Fitting an antibody to ribonuclease VapC

A surface that mixes long, charged side chains with exposed backbone asks a binder to pair charges and achieve a close fit at the same time. This site on the bacterial ribonuclease VapC is such a surface: helical stretches rich in arginine, with glycines, a leucine and a proline nearby. The binder is an antibody Fv. Every structure here is computed, and every verdict on binding comes from prediction rather than measurement.

Target sequence: MILVDTSAWIEFLRDTGSPSCERVTELLGLEIATCDPVRMEVFAGARDEAHLRSLRGLLARATTLETSPTDYEDAAALYRGCRRGGETVRKLIDCLIAAHAIRAHIPLLQADANFDVLARHTPLMLDRV

Starting design: VH: EVQLVESGGGLVQPGGSLRLSCAASGYTSDDYLIHWVRQAPGKGLEWIGGIDLDDGDTIFSPKFKGRFTISADTSKNTAYLQMNSLRAEDTAVYYCARTGSGGVFAYWGQGTLVTVSS VL: DIQMTQSPSSLSASVGDRVTITCRASSSSGVGVVHWYQQKPGKAPKLLIYSASILQSGVPSRFSGSRSGTDFTLTISSLQPEDFATYYCQQYNYKSYSWTFGQGTKVEIK

This is the structural model for those sequences.
Amino acid sequence: MILVDTSAWIEFLRDTGSPSCERVTELLGLEIATCDPVRMEVFAGARDEAHLRSLRGLLARATTLETSPTDYEDAAALYRGCRRGGETVRKLIDCLIAAHAIRAHIPLLQADANFDVLARHTPLMLDRV
Amino acid sequence: EVQLVESGGGLVQPGGSLRLSCAASGYTSDDYLIHWVRQAPGKGLEWIGGIDLDDGDTIFSPKFKGRFTISADTSKNTAYLQMNSLRAEDTAVYYCARTGSGGVFAYWGQGTLVTVSS
Amino acid sequence: DIQMTQSPSSLSASVGDRVTITCRASSSSGVGVVHWYQQKPGKAPKLLIYSASILQSGVPSRFSGSRSGTDFTLTISSLQPEDFATYYCQQYNYKSYSWTFGQGTKVEIK
Repeated sequence: MILVDTSAWIEFLRDTGSPSCERVTELLGLEIATCDPVRMEVFAGARDEAHLRSLRGLLARATTLETSPTDYEDAAALYRGCRRGGETVRKLIDCLIAAHAIRAHIPLLQADANFDVLARHTPLMLDRV
Repeated sequence: EVQLVESGGGLVQPGGSLRLSCAASGYTSDDYLIHWVRQAPGKGLEWIGGIDLDDGDTIFSPKFKGRFTISADTSKNTAYLQMNSLRAEDTAVYYCARTGSGGVFAYWGQGTLVTVSS
Repeated sequence: DIQMTQSPSSLSASVGDRVTITCRASSSSGVGVVHWYQQKPGKAPKLLIYSASILQSGVPSRFSGSRSGTDFTLTISSLQPEDFATYYCQQYNYKSYSWTFGQGTKVEIK
């Protein structure tokens, strides 16, 4: 099972042909995970109600990892840990997404350099393509 | 191109004090730490603490907090290790190291020997 | 808090042998990635592998690293005379903001 980050979904939805775009296509036939922070970011990008329904249908095939209050505390710890380790993650929501993957012990598929920073300082596993 | 030069080591009597300097040169990033690591003769590596040269924030191994302090002069890209109330067991080679990508100690100085002996 | 225990503490091996050194964290709490260093007598440590498995520039491809849970492994596929050294693992704890070295593994050629 692999948690698919918003950045990888965007690559897939834009049909970029990137390695992460192709990886999402492969994973649609397998077990994938999502979480509410990813769902929030993907749905916020909808242009109209028809598009939103399509995005909901797409993400409905994933297993949703429920967000715990400890994920927020862990996200803060991940941010501070990277910063005190010498690198800054620019978006706290990426730390929150990483907290879900770490707690579930599953890799994260992404296309955002912030997750490379997290993987260098924390136990976050990346599904590298 | 990144270089670290330690200085200030030498012989000191028990109970004495010594200040070590780590002069860093070569630019790699605004977000990096300078760390102090020591190695007693025939022993392993032991992390003492580190400092962020940008804001002066320090972190310490719990073992060394209290007797040792770390400071910096950011205008000179220099970190300092102040050691007080020295004991024979503080005899070691003292290294400074600078983090590279991923918080790894990618750059090391040659070390400076501190001998605490009467 | 987190201790890093290396196994073995020392070993003797012949040129050409495959050498494996293991480093285990005492707990998974806040343990990030593990790095590997080589130190020759009288010299500063030298970075070999960072982030468990990535070779530092200029390090021979006979060196490799891997991870399985809280166990981290350094492998030398075919030991060379210049690989006589002491090897240290190091972890960063992202919750306590601390770096911990393993106790070291001395590799003797012969």

Numbering is sequential along each chain. Binder residues are marked heavy-chain or light-chain, and all others belong to the target. At the start, heavy-chain Asp52 and Asp55 form salt bridges with Arg83, and heavy-chain Asp57 with Arg84. Light-chain Tyr92, Tyr94 and Tyr97 lie along the helix around Gly81. Each round is compared with the parent, the best design so far, which is replaced only by an improvement.

Round 1 puts glycine in place of light-chain Val31, a CDR-L1 residue that grazes Pro123. The change leaves predicted binding about the same. Glycine also grazes Pro123. Light-chain Val33 gains contact with His121 and light-chain Tyr94 with Ala77, but light-chain Tyr92 loses its hydrogen bond to the Gly85 backbone, so gains and losses may cancel.

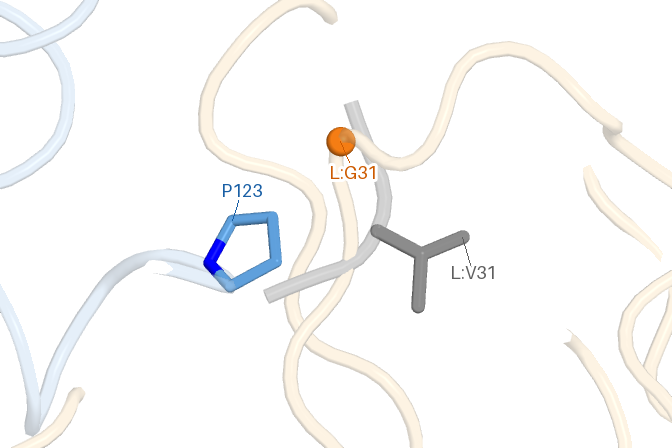
Glycine in place of light-chain Val31 near Pro123, with the old side chain gray, the new one orange and the target blue. These views use one predicted model apiece and draw its polar contacts as dashes; the discussion ignores those that don't recur across predictions.

Round 2 tries aspartate in place of heavy-chain Gly102, in CDR-H3, which brushes Glu87, Arg120 and His121. When it enters the parent, predicted binding declines. The complex cannot be modelled reliably, so repulsion from Glu87 is only a guess.

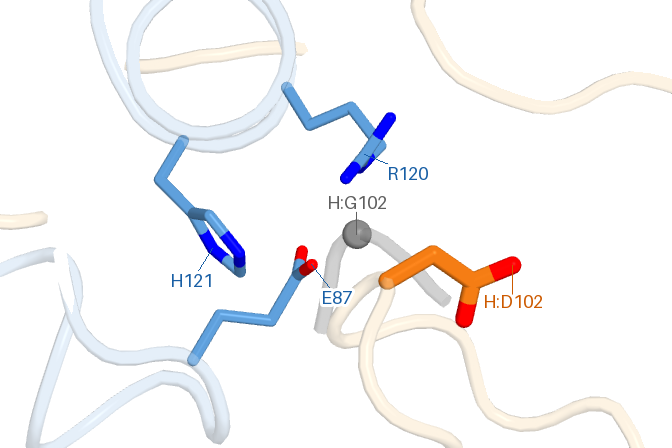
Aspartate in place of heavy-chain Gly102, with Glu87, Arg120 and His121.

Round 3 places tyrosine in place of light-chain Gly32, a CDR-L1 residue lightly touching His121, Thr122 and Pro123. This binder is predicted to underperform the parent. Its placement is uncertain, though a side chain may simply be hard to accommodate here.

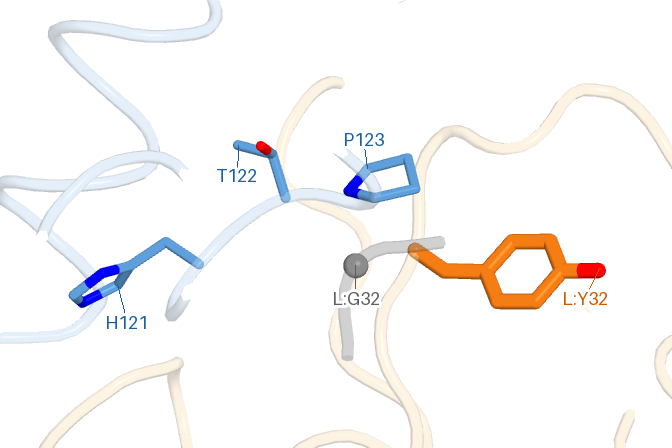
Tyrosine in place of light-chain Gly32, with His121, Thr122 and Pro123.

Round 4 puts arginine in place of heavy-chain Gly102, beside Glu87, Arg120 and His121. Arginine weakens predicted binding, again without a trustworthy structure. Both charges fare poorly in this parent, perhaps because each meets a like charge on the target.

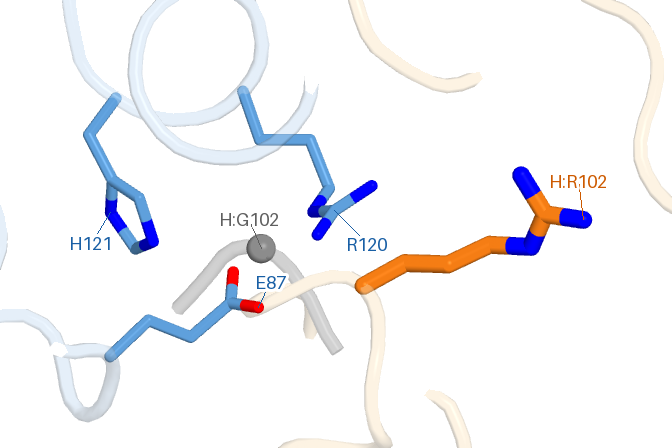
Arginine in place of heavy-chain Gly102, with Glu87, Arg120 and His121.

Round 5 tries tryptophan in place of heavy-chain Leu33, which rests against Gly85 from CDR-H1. With this change, predicted binding improves greatly, and the design becomes the parent. Tryptophan hydrogen-bonds to the Arg83 backbone and lies against Arg84, which heavy-chain Ile59 now also contacts. The indole likely helps by offering what leucine lacks: an NH donor and a broad aromatic face suited to arginine.

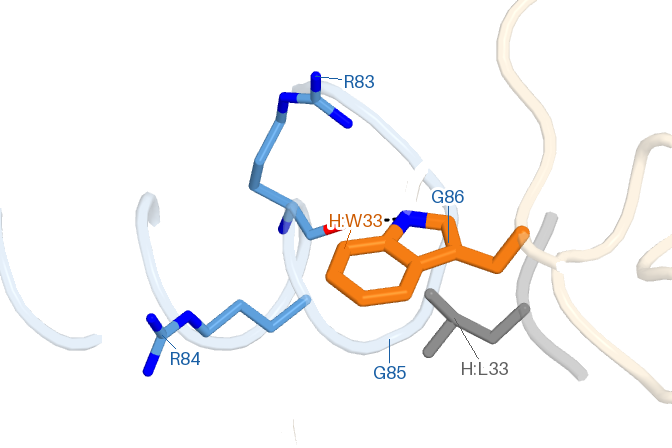
Tryptophan in place of heavy-chain Leu33, with Arg83, Arg84, Gly85 and Gly86.

Round 6 introduces glutamate in place of heavy-chain Ser101, a CDR-H3 residue with no consistent target contact. The binder is predicted to roughly match the parent. Glutamate finds no partner either, and light-chain Tyr97 loses its packing against Arg80. An unpaired acid apparently adds little, even near a basic surface.

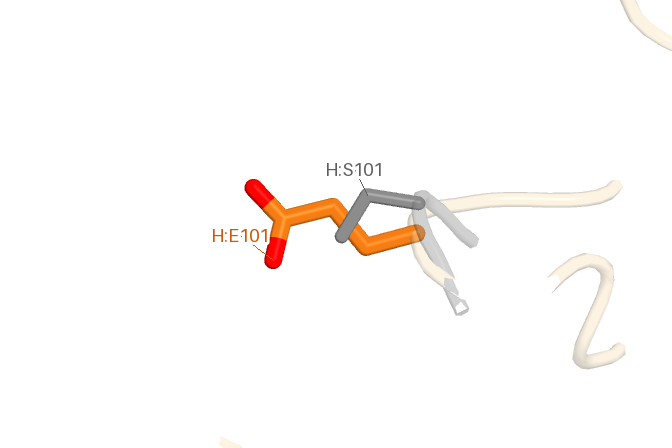
Glutamate in place of heavy-chain Ser101, with no target residue close enough to draw.

Round 7 puts tyrosine in place of heavy-chain Gly102, which skims Glu87, Arg120 and His121. Predicted binding is essentially unchanged. The ring settles against Glu87 and Arg120, so there is room for bulk, though filling it brings no benefit. Charge may explain the earlier losses here, but those changes were made in a different parent.

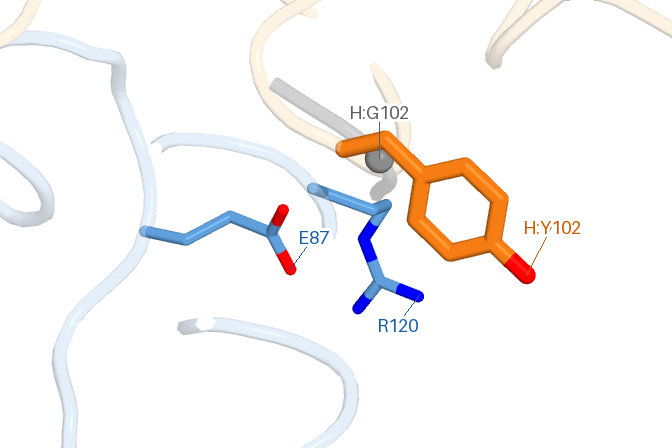
Tyrosine in place of heavy-chain Gly102, with Glu87 and Arg120.

Round 8 tries threonine in place of light-chain Val33, which leans on Arg120 from CDR-L1. When it is introduced, predicted binding holds steady. Threonine keeps that contact, probably because it has nearly the shape of valine.

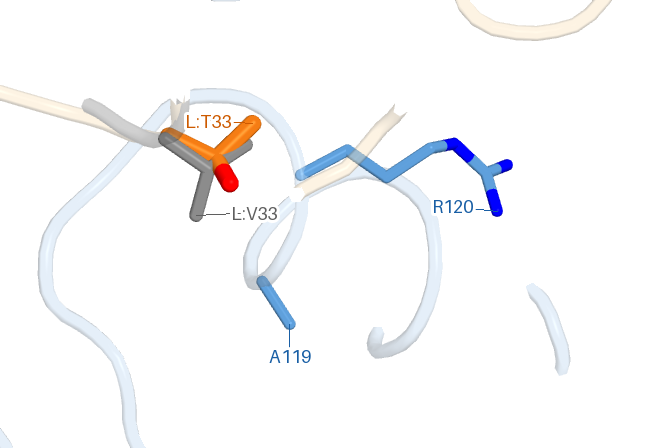
Threonine in place of light-chain Val33, with Ala119 and Arg120.

Round 9 puts glutamate in place of heavy-chain Gly103, a CDR-H3 residue just reaching Gly85, Gly86 and Glu87. This binder is predicted to fall far short of the parent. Glutamate makes no lasting contact, although light-chain Tyr94 picks up Ala77. Crowding or repulsion near Glu87 is plausible, but the contacts do not settle the cause.

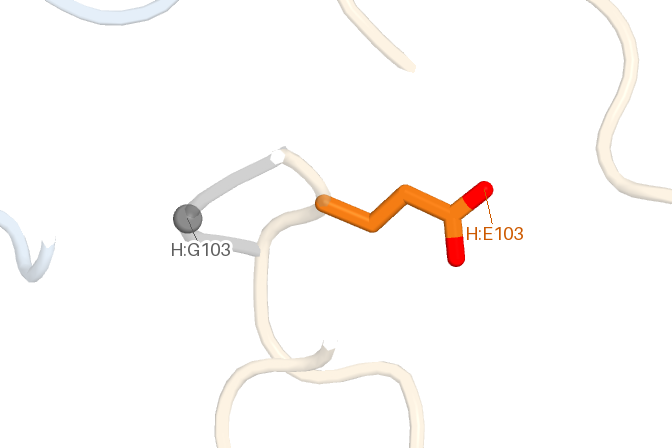
Glutamate in place of heavy-chain Gly103, with the old binder laid onto the new pose and no target residue close enough to draw.

Round 10 returns to glycine in place of light-chain Val31, which in the present parent has no consistent target contact. The change strengthens predicted binding and is carried forward. Glycine comes lightly against Thr122 and Pro123, and light-chain Tyr94 gains Ala77, this time with no contact lost. A more flexible loop may settle closer. The same change was neutral before heavy-chain Trp33 arrived, so its value seems to depend on the parent.

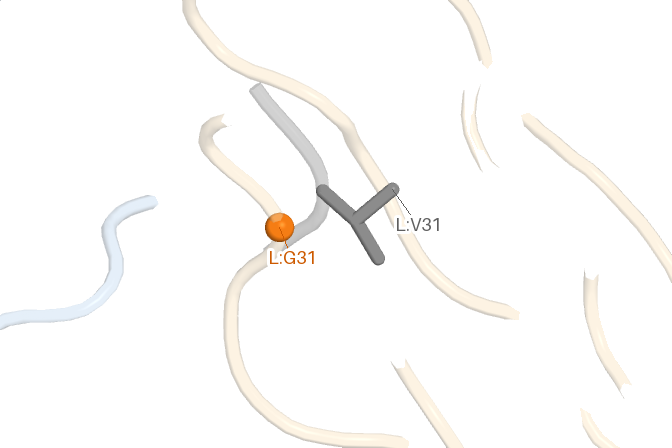
Glycine in place of light-chain Val31, with no target residue close enough to draw.

Round 11 tries glutamate in place of heavy-chain Asp57, the CDR-H2 partner of Arg84. With it, predicted binding declines sharply. The salt bridge survives, the backbone of heavy-chain Gly102 gains a hydrogen bond to Glu87, and light-chain Val33 reaches His121. However, light-chain Tyr92 loses its Arg84 contact and its bond to the Gly85 backbone, and light-chain Tyr94 leaves Gly81. The extra methylene may preserve the charge pair at the cost of shifting the interface.

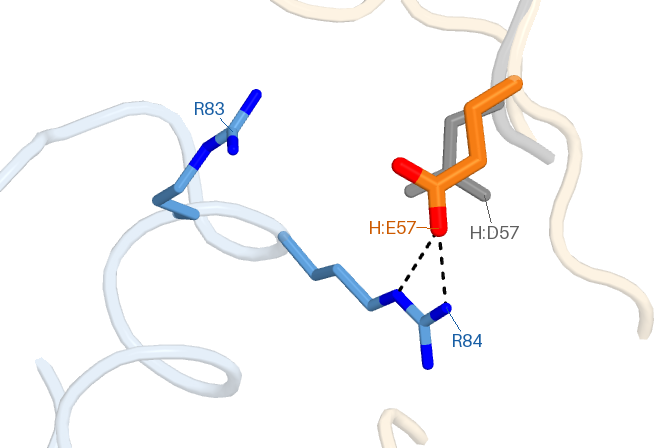
Glutamate in place of heavy-chain Asp57, with Arg83 and Arg84.

Round 12 puts proline in place of light-chain Val33, the neighbor of Arg120. This binder is predicted to outbind the parent and replaces it. Proline touches Ala119 as well as Arg120. Its ring probably extends the packing and steadies the loop in a way that neither valine nor threonine can.

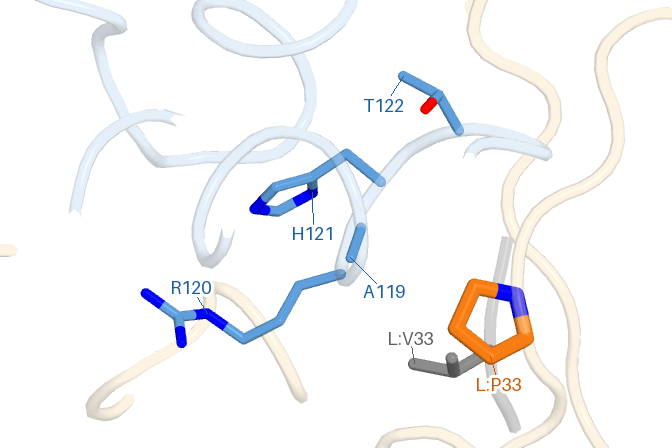
Proline in place of light-chain Val33, with Ala119, Arg120, His121 and Thr122.

Round 13 introduces aspartate in place of light-chain Tyr94, whose ring spans Ala77, Leu78, Gly81, Thr122 and Pro123 from CDR-L3. Aspartate greatly weakens predicted binding. It reaches only Gly81 and Thr122. A short, charged side chain seems a poor cover for this largely nonpolar patch.

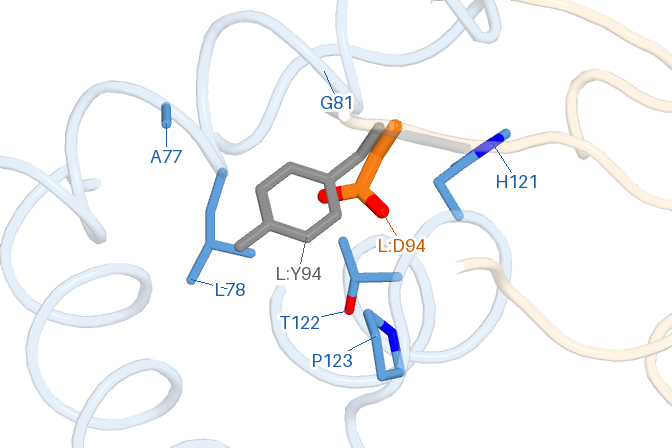
Aspartate in place of light-chain Tyr94, with Ala77, Leu78, Gly81, His121, Thr122 and Pro123.

Round 14 tries arginine in place of light-chain Tyr92, a CDR-L3 residue that hydrogen-bonds to the Gly81 and Gly85 backbones and lies against those glycines and His121. When it enters the parent, predicted binding declines. Arginine keeps the Gly81 bond and adds one to His121, while heavy-chain Ser101 and Gly102 bond to Arg120 and Glu87, respectively. Yet the ring's packing and the Gly85 bond disappear, and light-chain Tyr94 loses Gly81. New hydrogen bonds apparently cannot replace a close aromatic fit.

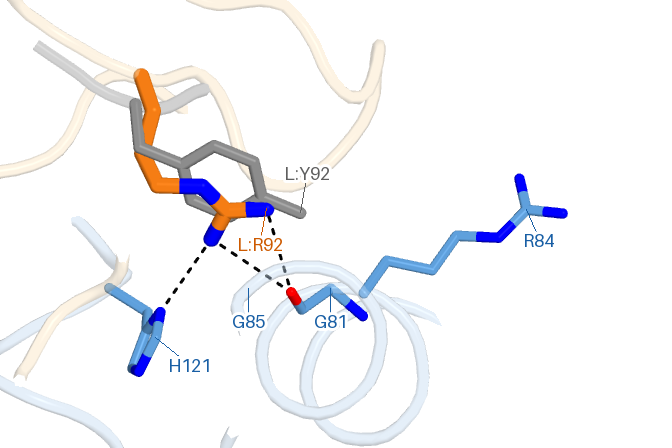
Arginine in place of light-chain Tyr92, with Gly81, Arg84, Gly85 and His121.

Round 15 puts threonine in place of light-chain Gly32, which brushes His121, Thr122 and Pro123. The binder is predicted to underperform the parent. Threonine presses against Thr122, while light-chain Tyr92 loses His121, suggesting that the side chain disturbs the neighboring fit.

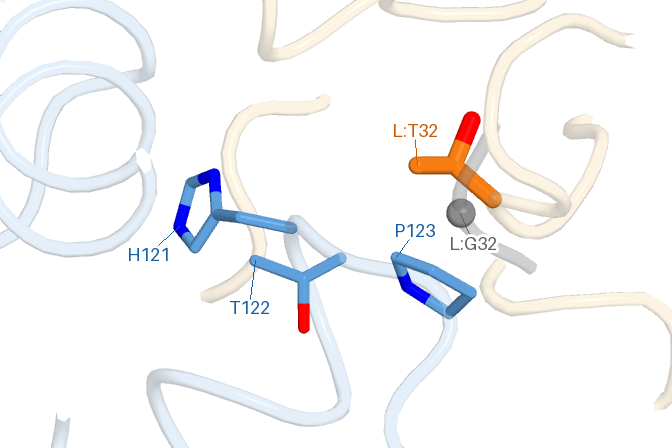
Threonine in place of light-chain Gly32, with His121, Thr122 and Pro123.

Round 16 tries alanine in place of light-chain Gly32, beside the same target residues. Alanine weakens predicted binding, despite contacting Thr122 with no loss elsewhere. Since tyrosine, threonine and alanine all fare worse, the loop may need glycine's small size or its backbone freedom.

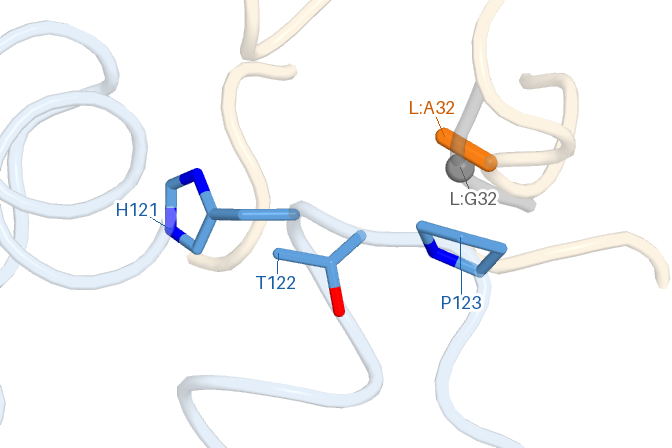
Alanine in place of light-chain Gly32, with His121, Thr122 and Pro123.

Round 17 puts asparagine in place of heavy-chain Asp31, which grazes Gly86 from CDR-H1. With this change, predicted binding holds steady. Asparagine sits more firmly against Gly86, but the charge here appears to matter little.

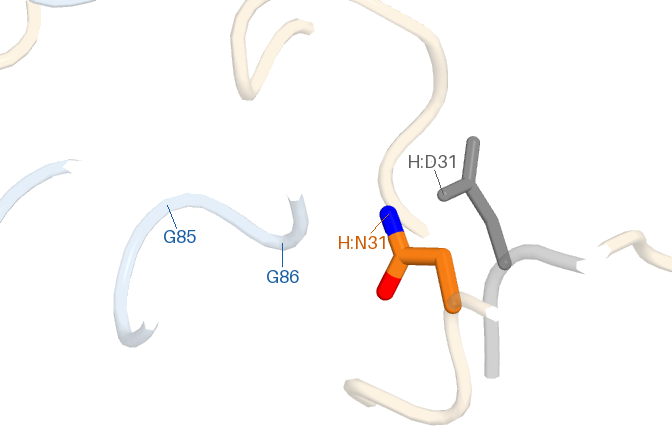
Asparagine in place of heavy-chain Asp31, with Gly85 and Gly86.

The best design is the one from round 12, carrying heavy-chain Trp33, light-chain Gly31 and light-chain Pro33. It is predicted to bind far better than the start, with a confidently modelled interface.

Final design: VH: EVQLVESGGGLVQPGGSLRLSCAASGYTSDDYWIHWVRQAPGKGLEWIGGIDLDDGDTIFSPKFKGRFTISADTSKNTAYLQMNSLRAEDTAVYYCARTGSGGVFAYWGQGTLVTVSS VL: DIQMTQSPSSLSASVGDRVTITCRASSSSGGGPVHWYQQKPGKAPKLLIYSASILQSGVPSRFSGSRSGTDFTLTISSLQPEDFATYYCQQYNYKSYSWTFGQGTKVEIK

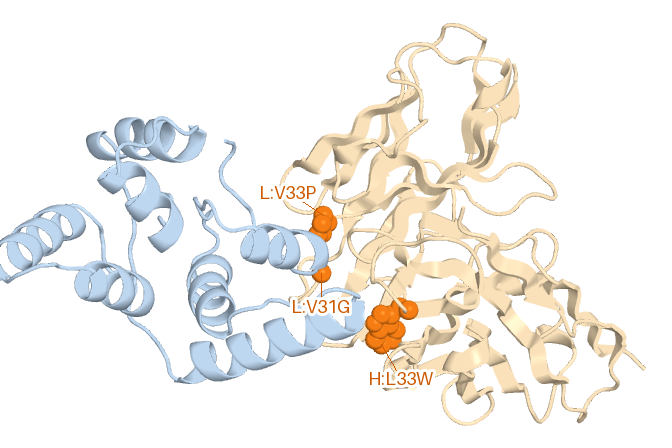
The final complex, with the target pale blue, the binder pale orange and the changed side chains as orange spheres.

Around Arg83 and Arg84, the predictions favor short acids at heavy-chain positions 55 and 57, with heavy-chain Trp33 and Ile59 lying against Arg84. Along the helix, they favor aromatic rings: light-chain Tyr92 over Gly81 and Gly85, and light-chain Tyr94 over the patch around Leu78 and Pro123. Light-chain Tyr97, never varied, adds a hydrogen bond to Arg80. Beside Ala119 through Pro123, they favor glycines at light-chain positions 31 and 32, followed by proline at 33.

The predictions argue against lengthening heavy-chain Asp57, trading light-chain Tyr92 or Tyr94 for a charged residue, adding a side chain at light-chain position 32, or placing charge at heavy-chain position 102 or glutamate at 103. For all its arginines, this target appears to reward close fit more than added charge.